# Shaping a minibinder against dephospho-CoA kinase

Dephospho-CoA kinase catalyzes the last step of coenzyme A synthesis. The site here is largely helical, with a hydrophobic patch and charged and polar flanks.

Target sequence: MKPKIIGLTGGIGSGKSTIAGYFAALDIPVYIADDEAKKILFMPHVVKELIAIFGNDILTEGIPDKAKIAALVFNNPEQLAKLNSIIHPKVAEHFKDWVLQNSGKLFVIKETAILFESGSYKDCDFIILVTAPTDVRIQRVMNRDGVTREKVLQRIENQWNDQKTIPLSNFVINNIDLESAKEQVVDINNLLKNVINKG

Starting binder, 89 residues: DDDDVSEELREFYYMLLFLMDFLESLIDDLRNTDNATDDDGDDHGDPDDDDDDDDDDDDDDSDDKAFLKKMFDTVDENISEAKKALEKQ

The two are predicted to dock like this:
């Protein structure tokens, strides 16, 4: 039986990875899309496709080099589209296979920063949005990345805002305090088990 | 047609957002490399190179940070422009 797919997302600085960790501690399978995309770059058959399209220049000592790939695509839309045409189908296929590996589970979590913007939320059975007050998010990002407040605000502005994302979400976690966040995770886990088992 | 152009712009916007996540992953990898089990990875950024006979000293850490910042700024601006164009449709 296929598990239900729960999308987990949040804007920059919301702490969605921390929340994903709390769900994982409850023995719920979590697919962290950004981490898995990084691993996919190093799969032998993906590396062969990357070399066929971009040449050996994207390698350092035989291994895909993220910095070289980034430099190739960051200001070149055609090269970005080529990279996406390789990576996107592989991530989708890998996620599908990962879901099958978890076929005995009631539900699984797919965590990604761009759940709404990409449209992939439409493929999820339920959606969990991680939020935090804007000033909390800004301070977290400034501390983590050493960037200015102005640059953080621009990155927040480049994402969909809460006004657009909250109405599309089934659950919202306010990630201000760790103990409260853990309690919200436990509550949502129990609610999901009840809704999925009854329906 | 108009619907095809709108979809192409939307896909471009999503690809740029994905690229930003990819760049942030690159920053995280660079930070985590400093936390690897081998702590004796001397980068030998010794400042005794101050007595170099050329004014064009190539500070690799400074160049890498400057280029990474350029990539972030470029992608961030392109995202902003794509989002504005989508909002006008």
């Amino acid at each position: 039986m296929k598990p239900k797919i729960i999308g987990l997302t949040g804007g920059i600085g919301s702490g969605k990875s921390t929340i994903a960790g709390y769900f994982a501690a409850l023995d719920i399978p979590v697919y962290i899309a950004d981490d898995e995309a990084k691993k996919i770059l190093f799969m032998p058959h993906v590396v062969k496709e990357l070399i066929a399209i971009f040449g050996n220049d994207i390698l350092t000592e035989g291994i895909p080099d993220k910095a070289k790939i980034a430099a190739l695509v960051f200001n070149n839309p055609e090269q970005l589209a080529k990279l996406n045409s390789i990576i996107h189908p592989k991530v989708a296929e890998h996620f599908k296979d990962w879901v099958l590996q978890n076929s005995g589970k009631l539900f699984v979590i797919k965590e990604t920063a761009i759940l709404f913007e990409s449209g992939s939320y439409k493929d999820c059975d339920f959606i969990i949005l991680v939020t935090a007050p804007t000033d909390v998010r800004i301070q977290r990002v400034m501390n983590r990345d050493g960037v200015t407040r102005e640059k953080v605000l621009q990155r927040i502005e480049n994402q969909w805002n809460d006004q657009k994302t909250i109405p599309l979400s089934n659950f919202v976690i306010n990630n201000i305090d760790l103990e409260s966040a853990k309690e919200q995770v436990v509550d949502i886990n129990n609610l999901l088990k009840n809704v999925i088992n009854k329906g | 047609d108009d619907d095809d152009v709108s979809e192409e712009l939307r896909e471009f916007y999503y690809m740029l957002l994905f690229l930003m996540d990819f760049l942030e992953s690159l920053i995280d990898d660079l930070r985590n490399t400093d936390n690897a089990t081998d702590d004796d990875g001397d980068d030998h950024g010794d400042p005794d190179d101050d007595d170099d006979d050329d004014d064009d000293d190539d500070d690799d850490d400074s160049d890498d940070k400057a280029f990474l910042k350029k990539m972030f700024d470029t992608v961030d601006e392109n995202i902003s422009e794509a989002k504005k164009a989508l909002e006008k449709q």

All structures and binding effects are computed estimates, untested by experiment. Changes always refer to the binder, and each mutant is built on and compared with the current lead, initially the starting design.

## The two binder helices

Binder Leu17 packs on target Ile114 and Glu117, Phe22 on target Leu41, Lys66, Ile69 and Ala70, and Thr74 on target Phe74. Is L17V + F22I + T74R predicted to outperform the start? No, it falls far short. No reliable pose emerges; the smaller hydrophobic side chains may leave gaps.

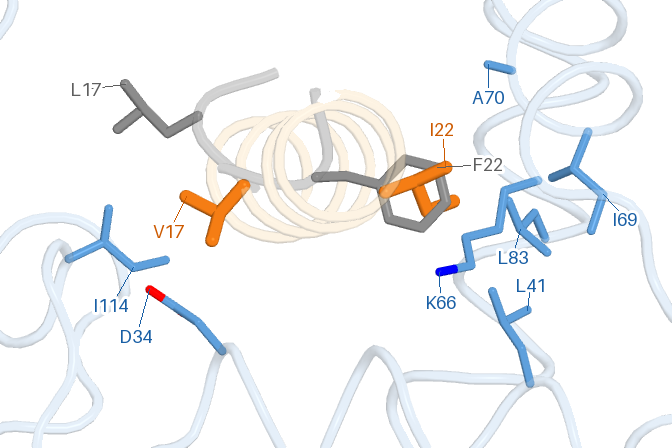
F22I and L17V near target Leu41, Ile69 and Ile114, with old side chains gray, new ones orange and target residues blue. These views use one predicted model apiece and draw its polar contacts as dashes; only those that persist from model to model count as bonds in the text.

Binder Leu26 rests on target Lys66 and Ala67, Met71 on target Ala70, Ala71 and Phe74, and Asp76 hydrogen-bonds to target Asn158. Will predicted binding loosen after L26T + M71L + D76S? Yes. The pose is uncertain, leaving the cause unclear.

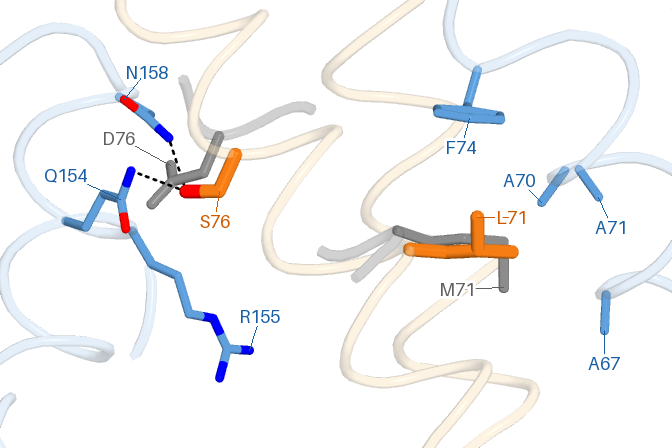
D76S and M71L near target Ala70, Phe74 and Asn158.

Binder Tyr14 touches target Ser118, Ser25 meets target Lys38 and Lys66, and Met71 covers target Phe74. Does Y14R + S25Q + M71T reduce predicted affinity? Yes, sharply. Without a dependable pose, no single change can be blamed.

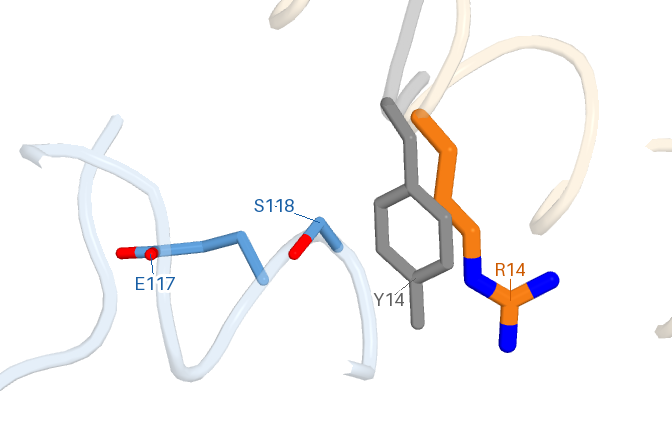
Y14R near target Glu117 and Ser118.

Binder Asp21 sits near target Asp34, while Glu11 and Lys69 lack steady partners. Is the binder improved by E11K + D21I + K69E? In the prediction, greatly, and this becomes the current lead. Ile21 packs on Asp34, Glu69 forms a salt bridge with target Lys151, and Lys11 stays free. Trading repulsion for packing and adding a charge pair probably help, though their shares are unknown.

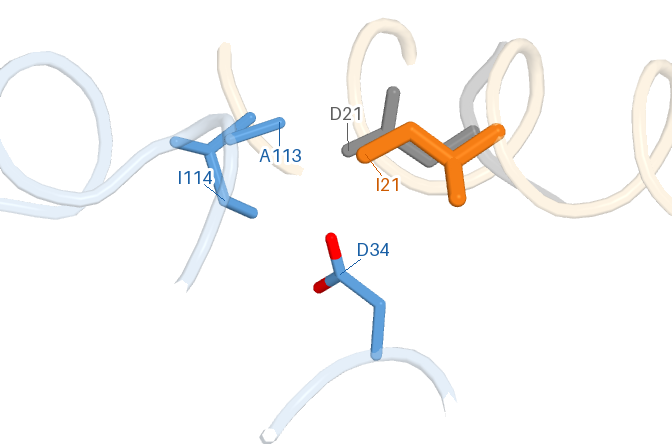
D21I near target Asp34, Ala113 and Ile114.

## Around the target's Phe74

Binder Met71 now touches target Ala70 and Phe74; Asp49 and Lys70 have no steady contact. Does D49E + K70Y + M71I beat the current lead? No, predicted binding is on par, and the lead stays. Glu49 remains free, Ile71 keeps only Phe74, and Tyr70 joins it there, perhaps offsetting the lost packing.

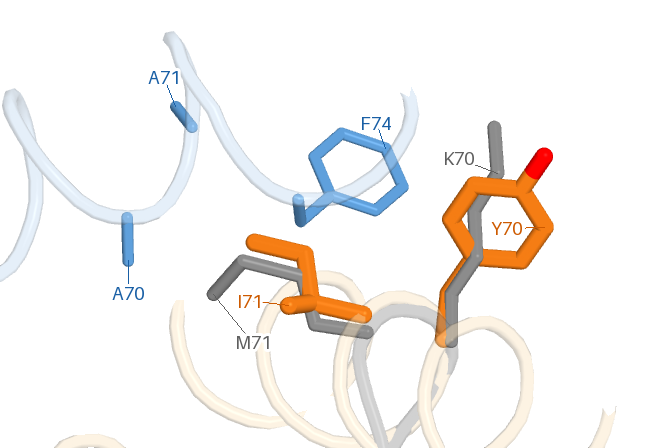
M71I and K70Y near target Ala70, Ala71 and Phe74.

Binder Asn78 hydrogen-bonds to target Asn75, Met71 lies on target Ala70 and Phe74, and Asp28 is unpartnered. Will the target be held less tightly after D28H + M71I + N78F? Much less, the prediction says. The pose shifts, His28 finds no partner, and Phe78 only grazes the target. Since M71I was just tolerated, suspicion falls on the other changes, especially the lost hydrogen bond.

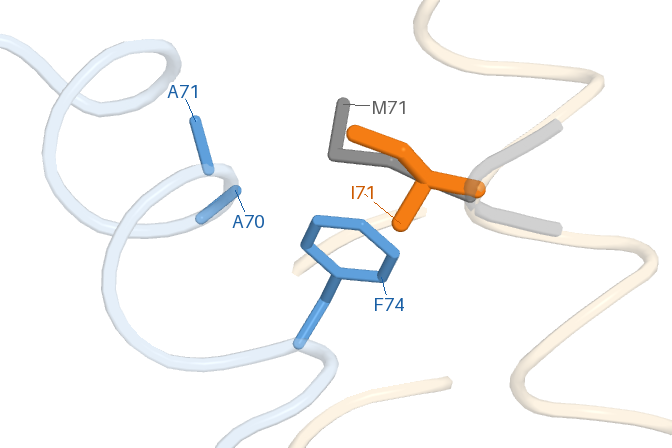
M71I near target Ala70, Ala71 and Phe74.

Binder Leu19 nestles against target Val73, Phe74 and Leu80, Phe67 against target Ala71, and Met71 against target Ala70 and Phe74. Does L19F + F67L + M71V lower computed affinity? It does. Phe19 additionally reaches Ala70 and Leu67 keeps Ala71, but Val71 loses Ala70 and binder Val75 leaves Phe74. The larger ring may disturb neighboring packing.

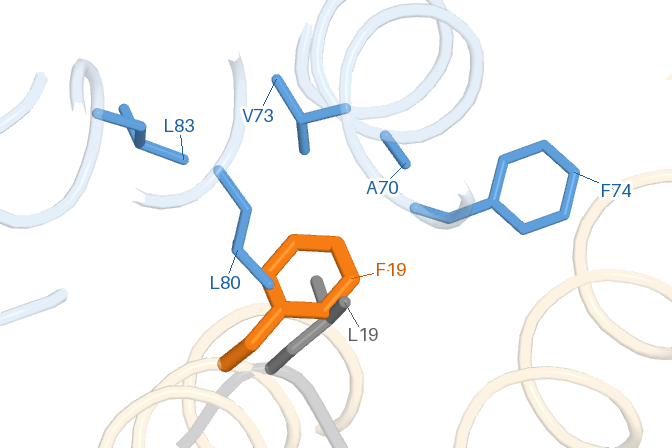
L19F near target Ala70, Val73, Phe74 and Leu80.

Binder Leu19 and Met71 share target Phe74, while Lys83 hydrogen-bonds to the backbone of target Glu157 and Gln159. Does L19E + M71G + K83R improve matters? No, predicted binding is far worse. Glu19 loses Phe74, Gly71 hardly reaches it, and Arg83 loses Gln159. A charge among hydrophobic residues is probably costly, and glycine can weaken a helix.

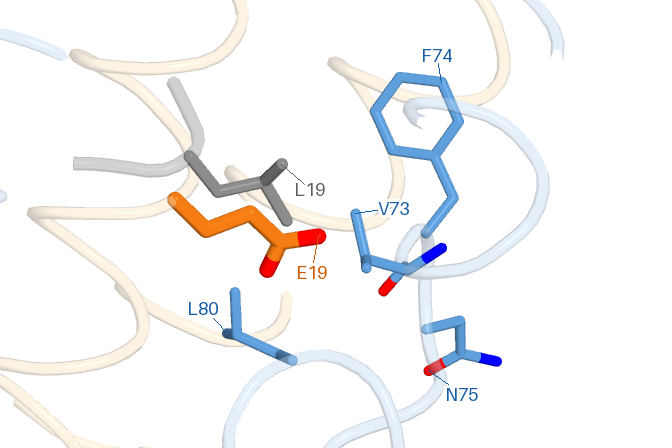
L19E near target Val73, Phe74 and Leu80.

## The Lys66 face and the stretch around Arg155

Binder Phe22 lies on target Leu41, Lys66, Ile69 and Ala70, Phe72 skims target Arg155, and Asp73 pairs with target Lys151. Is F22I + F72K + D73S expected to surpass the lead? No, it trails badly. Ile22 has no steady contact, Ser73 loses the salt bridge, and Lys72 puts positive charge beside Arg155. Each could contribute.

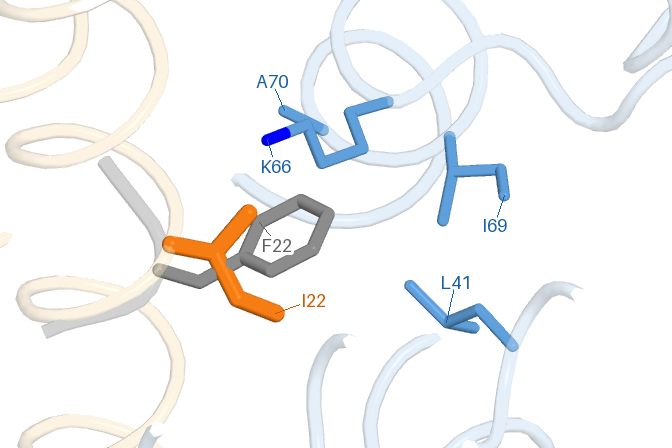
F22I near target Leu41, Lys66, Ile69 and Ala70.

Binder Glu24 pairs with target Arg155, Ser25 bonds to target Lys66, and Lys83 to the target backbone. Will modeled binding weaken after E24W + S25D + K83Q? Yes, greatly. No trustworthy pose results; disrupting these polar links is a plausible cause.

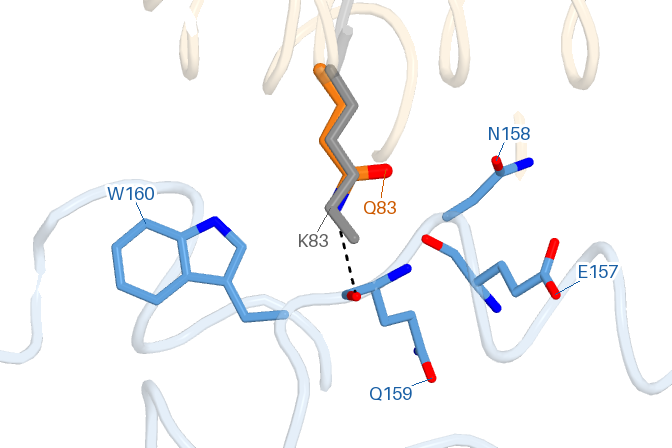
K83Q near target Glu157, Asn158 and Gln159.

Binder Tyr14 touches target Glu117 and Ser118, Phe22 packs around target Leu41, and Glu69 pairs with target Lys151. Does Y14F + F22D + E69K cost predicted affinity? Yes, a great deal. The pose is unresolved, but aspartate should suit a hydrophobic surface poorly, and Lys69 cannot pair with another lysine.

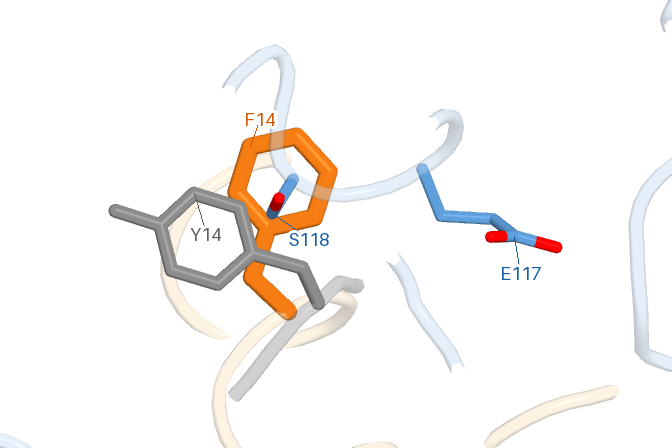
Y14F near target Glu117 and Ser118.

Binder Phe22 covers target Leu41 and Ile69, while Glu24 and Glu69 pair with target Arg155 and Lys151. Is F22E + E24M + E69D an improvement? It appears not; predicted binding worsens. Glu22 only brushes target Lys38 and Lys66, Met24 packs on target Ile12, and the shorter Asp69 finds no partner. The new packing apparently cannot repay the losses.

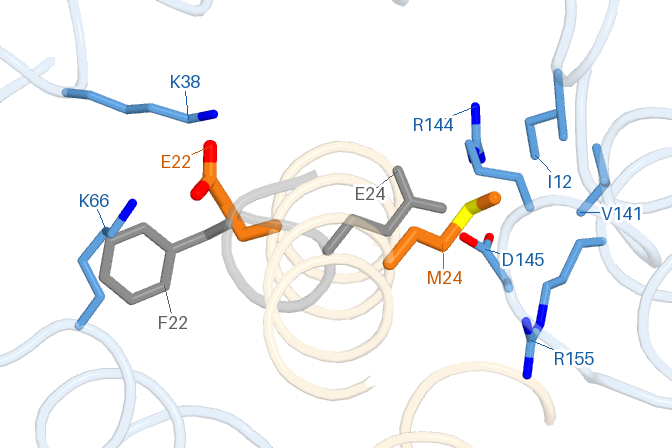
F22E and E24M near target Ile12, Lys38, Lys66 and Arg155.

Binder Phe67 rests on target Ala71, Phe72 skims target Arg155, and Lys83 bonds to target Glu157 and Gln159. Does F67Y + F72L + K83R outperform the lead? No, they are predicted to be about equal, and the lead stays. Tyr67 nearly loses Ala71, Leu72 packs on Arg155, and Arg83 trades its Gln159 bond for one to target Asn158. Gains and losses may cancel.

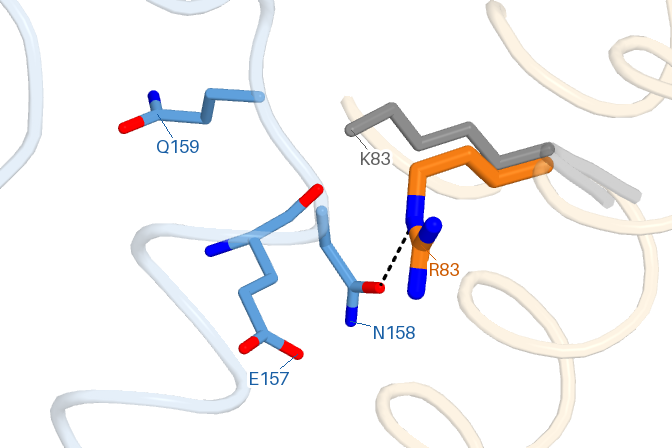
K83R near target Glu157, Asn158 and Gln159.

## Around the target's Ser118

Binder Tyr14 meets target Glu117 and Ser118, Leu26 meets target Lys66 and Ala67, and Phe72 lies near target Arg155. Will Y14F + L26F + F72R loosen the modeled grip? Yes, severely. Phe14 shifts toward target His88 and Ile114, and Phe26 reaches target Lys38 and Leu41, while binder Phe22 loses Lys66 and Ala70. Crowding of Phe22 and repulsion between Arg72 and Arg155 are likely culprits.

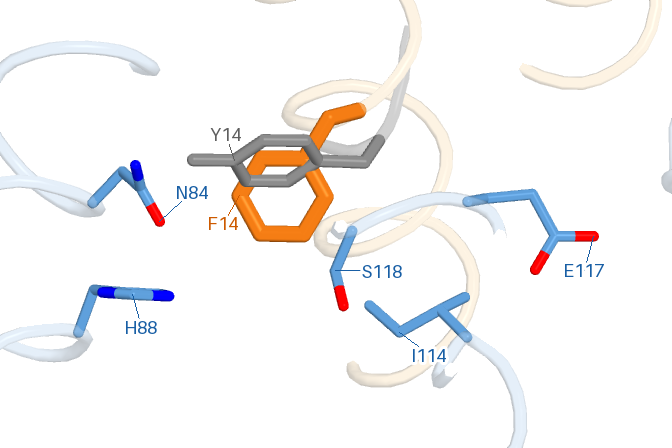
Y14F near target His88, Ile114 and Ser118.

Binder Phe12 packs on target Pro77, Tyr14 on target Glu117 and Ser118, and Met15 on target Leu80, Ala81 and Asn84. Does F12R + Y14V + M15D reduce predicted affinity? No, it raises it, giving a new lead. Arg12 keeps Pro77, Val14 keeps Ser118, and Asp15 still touches Leu80 while hydrogen-bonding to Asn84. Binder Phe18 gains target His88 and Ser118, perhaps using room freed by valine, though no change is tested alone.

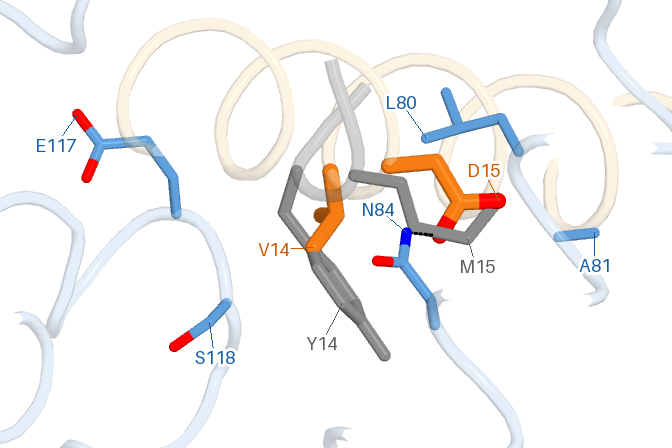
M15D and Y14V near target Leu80, Asn84 and Ser118.

## What the target wants

The best design carries E11K + F12R + Y14V + M15D + D21I + K69E and is predicted to bind far better than the start, with a confidently modeled interface.

Its sequence: DDDDVSEELRKRYVDLLFLMIFLESLIDDLRNTDNATDDDGDDHGDPDDDDDDDDDDDDDDSDDKAFLEKMFDTVDENISEAKKALEKQ

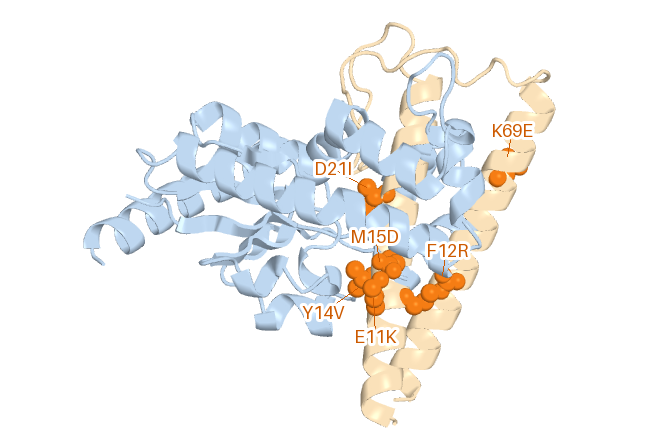
The whole final complex, with the target pale blue, the binder pale orange and side chains that differ from the start as orange spheres.

Because changes came in groups, preferences at single positions are inferences. The predictions favor a hydrophobic core on the binder: Phe22 against target Leu41 and Ile69, Leu19 and Met71 around target Phe74, and Leu17, Phe18 and Ile21 over target Ile114. Every mutant replacing Phe22 or Leu19 fares worse, whereas position 71 can tolerate isoleucine.

Around that core, they favor matched polar partners. Binder Glu24 pairs with target Arg155, Asp73 with target Lys151, and Asp29 with target Lys66; Glu69 can also reach Lys151, though not steadily in the final model. Binder Asp15 and Asn78 hydrogen-bond to target Asn84 and Asn75, and lysine or arginine at binder position 83 suits the target backbone at Glu157.

They disfavor acids at binder positions 19 and 22, negative charge facing target Asp34, and positive charge at binder position 72, beside target Arg155.